Mutating an antibody against a bacterial OmpA-like domain-containing protein

The target was a bacterial OmpA-like domain-containing protein, with this sequence: MNEKETELLDTGKITVRDIKFETAKWNILPESYKVLDEVGTILIQWPELRVEIGGHADARGSDAYNHDLSHKRANSVLEYLTGKFPGISTSQYTAVGYGESQPVAPNTTVEGMAKNRRVEFKVLNTEVLKKEQERRRTLKKGE

The starting antibody Fv, numbered sequentially along each chain, was: VH: DVQLQQSGAELVRPGASVKLSCKASGYTFTLSWMHWVKQTPVHGLEWIGAIDIVFDHNAYSQKFKGKATKTADKSSSTAYMELRSLTSEDSAVYYCTIRTESSSFFPYWGQGTLVTVSS VL: DIVMTQSPKSMSMSVGERVTLSCKASENILNLLSWYQQKPEQSPKLLIYGASSRHTGVPDRFTGSGSATDFTLTLSSVQAEDLADYYCGQILIVPLTFGAGTKLELK

Computed backbone of the complex, before any changes:
């Protein structure tokens, strides 16, 4: 079980900071395909989950600009995943831009801003995740 | 219910190009990948690539990179595929196929477009 | 790319016989396998999705089963209108890949 799948099971989300977009745009640069393919490979195994794809920015730029850009970027990620993995149901997912409204570190440092620039894949129905996780553990043991 | 209407049969000479179309009707797509599939007796069904009708983004099979160019017109819900530098190996039936947002399967296929490249 | 292997290549049979077709994937594709029927000069028609779910309007005599890498399509009692080519295809990841097909013929 890889690091991102462990994060999903332990925290109910996957956080990715290395998705690259064209500056001031929302098209995904090809160097990001590998990490997105890894996420898609995990998520397709969990058809029962409802997942929010949240775009997050640092505090540079206006709130309205960052909200709009982060929303478009979240949608680009969803578009990529549904194109690469035709078996993903798009109705499982909601793309949302949060702009700078949900920082996870101080925006006063370069390091903090880098932590805030992220995409989160957040399970919305965590009770289903816990039930399915236990079911799969029980099946593994119940030989 | 979704319907896919493809352009008519093509008879073309080697070295030419052809542009095929696939029009989707029956509902408004909000996030849709139109897939293209080639069928020949020798190779069977081969995936060519896909295009997002809404955002005009492309995925290609490595085999068809450079051979096929896909575009889309969101306002008419129409996808296009241009095949260039045609040879007899491009003679085939070409299908488009698409799924709904709530499905993880492909129930909708176009009727197919026969392309014949005569030497 | 995920290789899909179908067997047999062809099968001759009488109306009313039971038929089992095989499809094997080179990698685990979960249950993300579809079966298609194709008659001469027609496009593929979806029969089974998710390995075992019948698409709307598909007769009960068609049954899909299997998971991971090994899948089967069973016709419990073949009818004349079932004579066609049958393909499996995986929808886990692009490129989409298909088996070479099984031709079902009347004796």
């Amino acid at each position: 079980m890889n690091e991102k799948e462990t994060e999903l099971l332990d925290t109910g989300k996957i956080t990715v900071r290395d998705i690259k977009f064209e500056t001031a745009k929302w098209n995904i640069l090809p160097e990001s395909y590998k990490v997105l393919d890894e996420v898609g490979t995990i998520l397709i195994q969990w058809p029962e989950l409802r997942v929010e794809i949240g775009g997050h920015a640092d505090a540079r730029g206006s709130d309205a600009y960052n909200h709009d850009l982060s929303h478009k970027r979240a949608n680009s990620v969803l578009e990529y995943l549904t194109g690469k993995f035709p078996g993903i149901s798009t109705s499982q997912y909601t793309a949302v831009g949060y702009g700078e409204s949900q920082p996870v570190a101080p925006n006063t440092t370069v390091e903090g801003m880098a932590k805030n620039r992220r995409v989160e894949f957040k399970v919305l129905n965590t009770e289903v995740l816990k039930k399915e996780q236990e079911r799969r553990r029980t099946l593994k043991k119940g030989e | 219910d979704v319907q896919l209407q493809q352009s008519g049969a093509e008879l073309v000479r080697p070295g030419a190009s052809v542009k095929l179309s696939c029009k989707a009707s029956g509902y408004t797509f909000t996030l849709s990948w139109m897939h293209w599939v080639k069928q020949t007796p020798v190779h069977g069904l081969e995936w060519i690539g896909a295009i997002d009708i809404v955002f005009d983004h492309n995925a290609y099979s490595q085999k068809f990179k450079g051979k096929a160019t896909k575009t889309a017109d969101k306002s008419s819900s129409t996808a296009y595929m241009e095949l260039r530098s045609l040879t007899s190996e491009d003679s085939a039936v070409y299908y488009c196929t698409i799924r709904t947002e709530s499905s993880s399967f492909f129930p909708y296929w176009g009727q197919g477009t026969l392309v014949t490249v005569s030497s | 790319d995920i290789v899909m292997t179908q067997s047999p290549k062809s099968m001759s049979m009488s109306v009313g016989e039971r038929v089992t077709l095989s499809c094997k994937a080179s990698e685990n594709i979960l249950n993300l396998l579809s079966w298609y029927q194709q008659k001469p000069e027609q496009s593929p028609k979806l029969l089974i999705y998710g390995a075992s779910s019948r698409h709307t309007g598909v007769p009960d005599r068609f049954t899909g089963s299997g998971s991971a890498t090994d899948f089967t399509l069973t016709l419990s009692s073949v009818q004349a209108e079932d004579l066609a080519d049958y393909y499996c295809g995986q929808i886990l990841i692009v490129p989409l890949t298909f088996g070479a097909g099984t031709k079902l013929e009347l004796k």

All structures and binding outcomes here are computational predictions, and none has been measured.

The first variant carried heavy-chain R99S, in CDR-H3, and ranked far worse than the starting design. The arginine had hydrogen-bonded to the backbone of target P86 and I88, in a loop between helices. Serine made no consistent contact, the antibody settled into a different position, and heavy-chain L31 lost its hold on target L78, E79 and T82. Serine was probably too short to reach the loop. The starting design remained the running best.

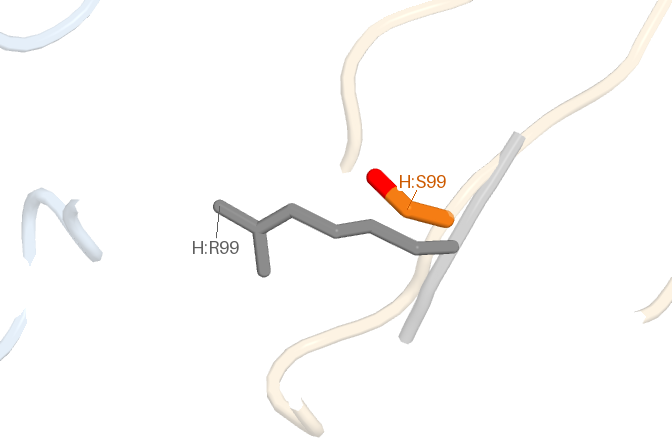
Heavy-chain R99S, with the old binder overlaid on the new pose, the old side chain gray and the new one orange; target residues, blue in these close-ups, are too distant to be drawn here. In every panel, a dashed line is a polar contact in that particular model; some don't hold up in repeat predictions, and the text doesn't count them.

With light-chain I93Y, in CDR-L3, predicted affinity fell sharply. The isoleucine had rested against target K84 and F85, where a helix gives way to the loop. With tyrosine, the complex could not be modelled reliably. The large ring may not have fitted, though there were no dependable contacts to confirm that.

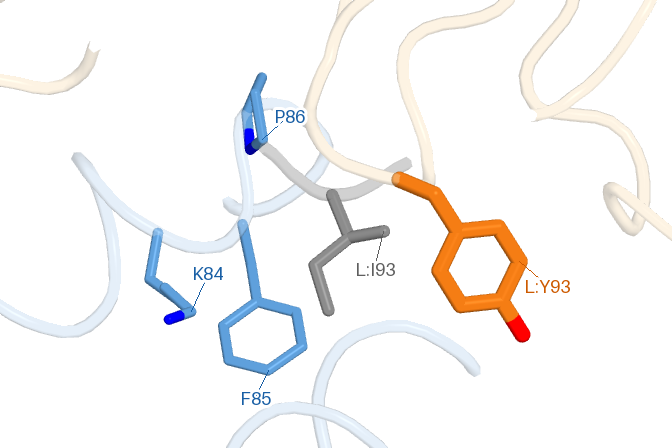
Light-chain I93Y beside target K84, F85 and P86.

Heavy-chain S104R, in CDR-H3, left predicted affinity about the same and was not kept. Serine had lain against target G87. Arginine retained that contact, reached S89 and hydrogen-bonded to the backbone of I44 and G87. Meanwhile, heavy-chain E101 exchanged a backbone hydrogen bond to target T90 for packing. That exchange, or the cost of immobilizing a flexible side chain, may have offset the new bonds.

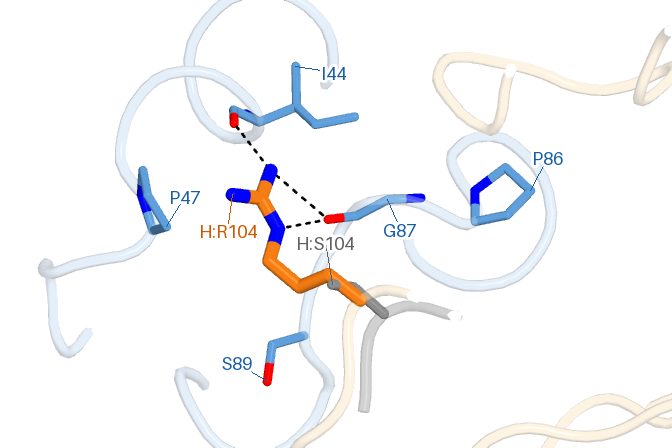
Heavy-chain S104R with target I44, P47, P86, G87 and S89.

Light-chain I91E, in CDR-L3, was expected to hurt binding severely. The isoleucine had formed a backbone-to-backbone hydrogen bond with target G87, whereas the glutamate variant had no trustworthy placement on the target. Glutamate can make the same backbone bond, so the difficulty plausibly came from putting a charge where a hydrophobic side chain had been.

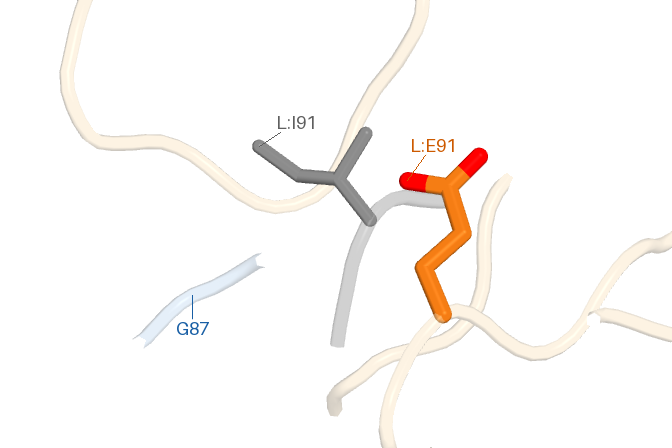
Light-chain I91E next to target G87.

The variant with light-chain I93V ranked worse. Valine still touched target K84 and F85. Elsewhere, heavy-chain R99 gained packing against target P86, while heavy-chain L31 lost T82. These changes did not clearly explain the result, although valine, one carbon smaller, may have filled the space less snugly.

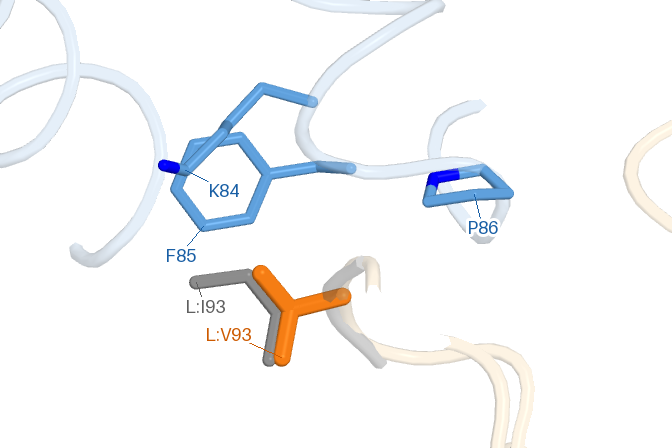
Light-chain I93V alongside target K84, F85 and P86.

Predicted affinity fell with heavy-chain L31Y, in CDR-H1. Leucine had nestled among target L78, E79 and T82 on the helix, and T90 beyond the loop. Tyrosine kept only L78 and T90. A flat, rigid ring apparently followed this surface less well than a branched aliphatic side chain.

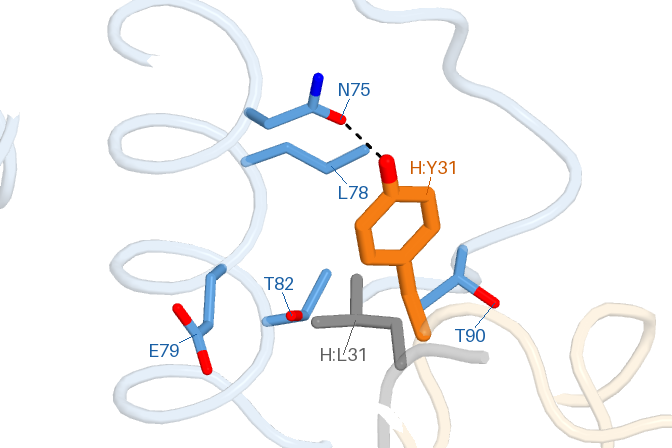
Heavy-chain L31Y among target N75, L78, E79, T82 and T90.

Heavy-chain H35E, also in CDR-H1, ranked far below the running best. Histidine had only grazed target P86, and glutamate had no lasting contact. Yet the antibody shifted, and heavy-chain L31 came away from target L78, E79 and T82. Position 35 usually faces the junction of the variable domains, so a new charge there may have disturbed the support beneath the binding loops.

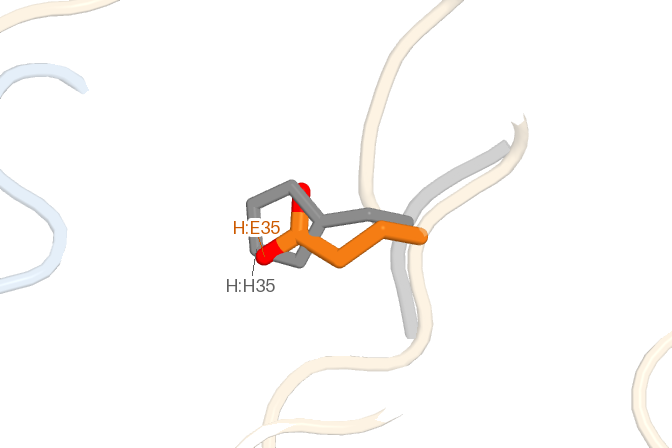
Heavy-chain H35E, with the old binder overlaid on the new pose and no target residue near enough to draw.

For heavy-chain S102A, in CDR-H3, the fall in predicted affinity was large. Serine had merely brushed target S89 and S91, but with alanine no reliable binding arrangement emerged. Such light contacts did not account for the loss. Perhaps the hydroxyl helped shape CDR-H3, where neighboring E101 paired its backbone with that of target T90 and S91.

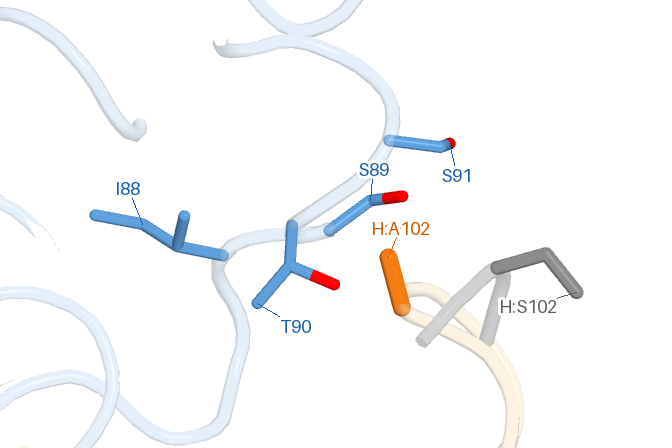
Heavy-chain S102A, overlaid on the earlier design's pose, with target I88, S89, T90 and S91.

The next variant, light-chain I93N, ranked far worse. Asparagine touched target F85 but not K84. Heavy-chain L31 also lost target T82, and heavy-chain E101 lost its backbone pairing with T90 and S91. A polar amide was probably a poor substitute for isoleucine against a phenyl ring and the hydrocarbon stem of a lysine.

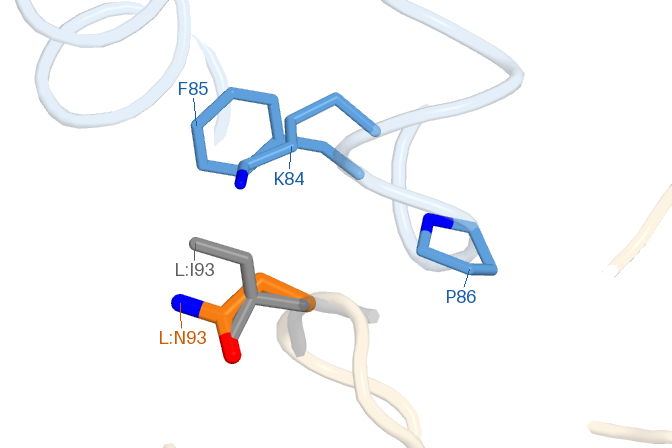
Light-chain I93N near target K84, F85 and P86.

Heavy-chain W33T, in CDR-H1, was expected to hurt greatly. Tryptophan had covered target E79 and G83 and hydrogen-bonded to T82 and the E79 backbone. The threonine variant could not be placed on the target with any certainty. Glycine leaves room on a helix for a broad ring to lie close, and threonine was presumably too small to cover that patch.

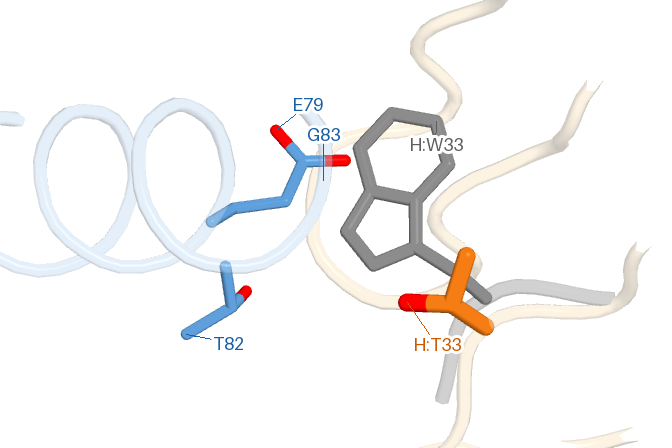
Heavy-chain W33T, overlaid on the earlier design's pose, with target E79, T82 and G83.

Light-chain I93M lowered predicted affinity. Methionine kept target F85 but lost K84. On the heavy chain, S104 gained a hydrogen bond to the target G87 backbone, but L31 lost L78, H57 lost packing against E79, and E101 lost its backbone bond with S91. Taken with tyrosine, valine and asparagine, this suggested that position 93 needed isoleucine's particular size and branching as well as its hydrophobicity.

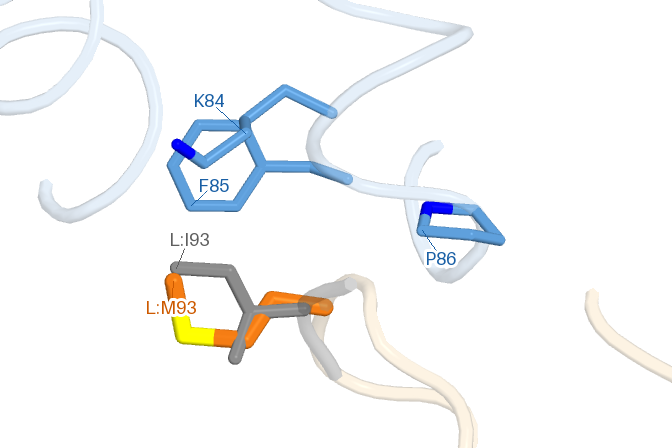
Light-chain I93M with target K84, F85 and P86.

With heavy-chain H57R, in CDR-H2, the design ranked worse. Histidine had touched and hydrogen-bonded to target E79. Arginine stayed against E79, formed a salt bridge with it and hydrogen-bonded to S76, while heavy-chain L31 lost target T82. The attractive-looking contacts did not explain the decline. One possibility is that the salt bridge failed to repay the cost of stripping water from its charges.

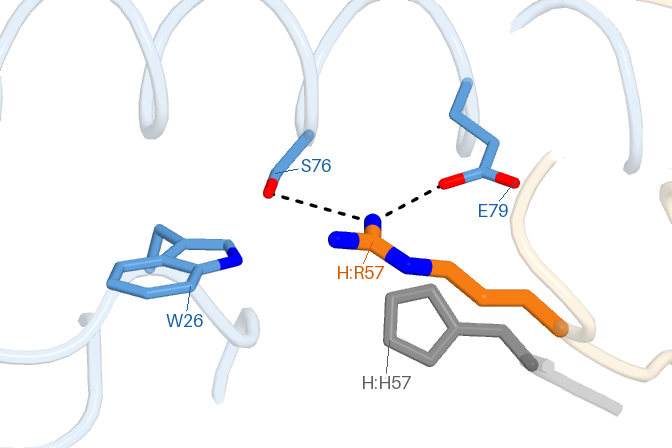
Heavy-chain H57R with target W26, S76 and E79.

Predicted affinity rose with light-chain L92Y, in CDR-L3. Like leucine, tyrosine leaned against target I44, on a neighboring helix, and its ring may have covered that hydrophobic side chain more fully. Heavy-chain R99 also gained a hydrogen bond to the target T82 backbone and packing against P86. Heavy-chain L31 lost T82, and E101 traded a backbone hydrogen bond to T90 for packing. This variant became the running best, and light-chain Y92 was carried forward.

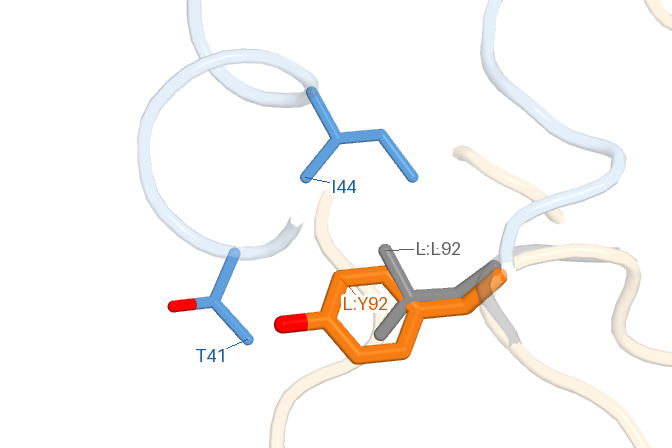
Light-chain L92Y beside target T41 and I44.

Light-chain Y92T ranked far worse than the new running best. Threonine still reached target I44, but heavy-chain W33 lost its packing and hydrogen bond with T82, and heavy-chain L31 lost L78. New hydrogen bonds from heavy-chain W33, E101 and S104 to target E79, T90 and G87, respectively, did not compensate. Since leucine, tyrosine and threonine all touched I44, the extent of coverage probably mattered more than contact alone.

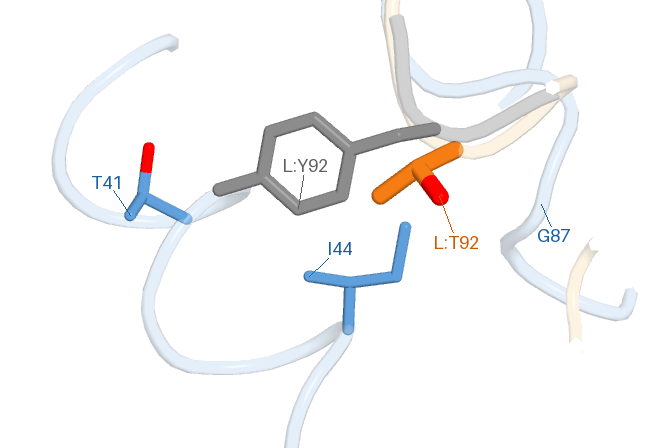
Light-chain Y92T with target T41, I44 and G87.

Light-chain I91N brought a steep fall in predicted affinity. Asparagine preserved the backbone hydrogen bond with target G87. However, heavy-chain L31 lost target L78 and E79, and heavy-chain R99 lost its bond to T82, although heavy-chain F105 gained contact with P86. Together with the glutamate result, this suggested that a hydrophobic side chain at position 91 helped hold the binding loops in place.

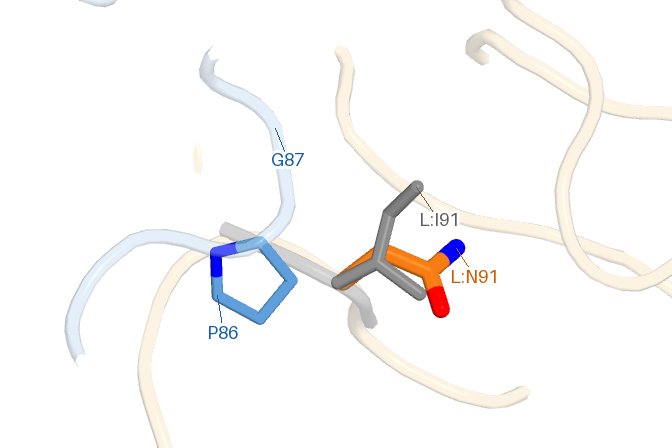
Light-chain I91N near target P86 and G87.

Heavy-chain R99K was expected to help binding. Arginine in the running best had touched target P86 and hydrogen-bonded to the backbone of T82, P86 and I88. Lysine retained the P86 packing and the I88 bond, gave up the bonds to T82 and P86, and added one to T90. Unlike serine, it preserved length and positive charge, and its smaller tip may have fitted the loop more comfortably. The mutation was kept.

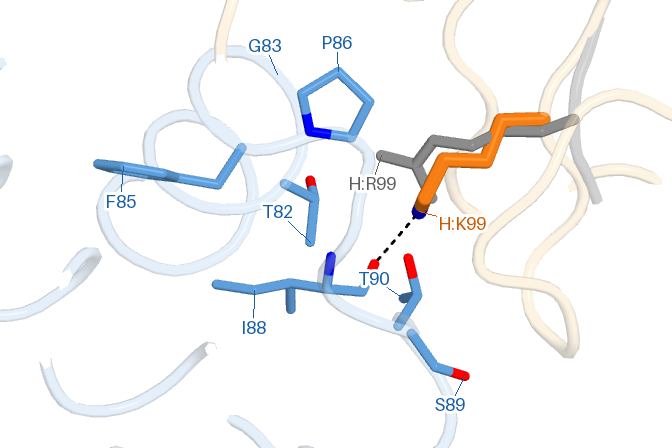
Heavy-chain R99K among target T82, G83, F85, P86, I88, S89 and T90.

The overall best design combined light-chain L92Y with heavy-chain R99K. It ranked better than the starting design, and its interface was modelled with confidence. Its sequence was: VH: DVQLQQSGAELVRPGASVKLSCKASGYTFTLSWMHWVKQTPVHGLEWIGAIDIVFDHNAYSQKFKGKATKTADKSSSTAYMELRSLTSEDSAVYYCTIKTESSSFFPYWGQGTLVTVSS VL: DIVMTQSPKSMSMSVGERVTLSCKASENILNLLSWYQQKPEQSPKLLIYGASSRHTGVPDRFTGSGSATDFTLTLSSVQAEDLADYYCGQIYIVPLTFGAGTKLELK

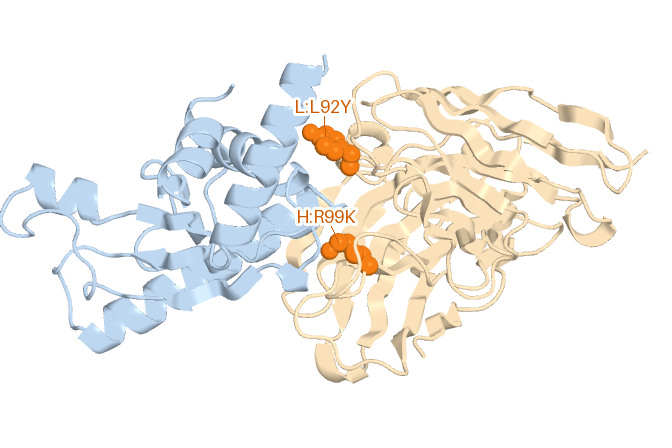
The whole final complex, with the target pale blue, the binder pale orange and the side chains that differ from the start shown as orange spheres.

Against this target, the predictions favored a binder that gripped the loop from F85 to S89 and the helices around it. Heavy-chain position 99 needed a long, positively charged side chain reaching the loop backbone, with lysine preferred to arginine. Light-chain I91 and V94 and heavy-chain E101 supplied backbone pairing with target G87, K84 and T90 to S91, respectively, while heavy-chain F106 and light-chain L96 lay against P86. Of these, only I91 was varied, and it appeared to need its hydrophobic side chain.

On the helix bearing target L78 to K84, the predictions favored leucine at heavy-chain 31, the broad tryptophan ring at heavy-chain 33, and histidine over arginine at heavy-chain 57. Isoleucine at light-chain 93 suited target K84 and F85 better than any replacement tried. Target I44 was best served by a large aromatic side chain at light-chain 92.

The changes to avoid were small side chains at heavy-chain 33 and 99 or light-chain 92, polar ones at light-chain 91 and 93, glutamate at heavy-chain 35, and removal of the heavy-chain S102 hydroxyl. Extra polar contacts from arginine at heavy-chain 57 or 104 brought no predicted gain, so close fit and well-supported loops appeared to matter more than added bonds.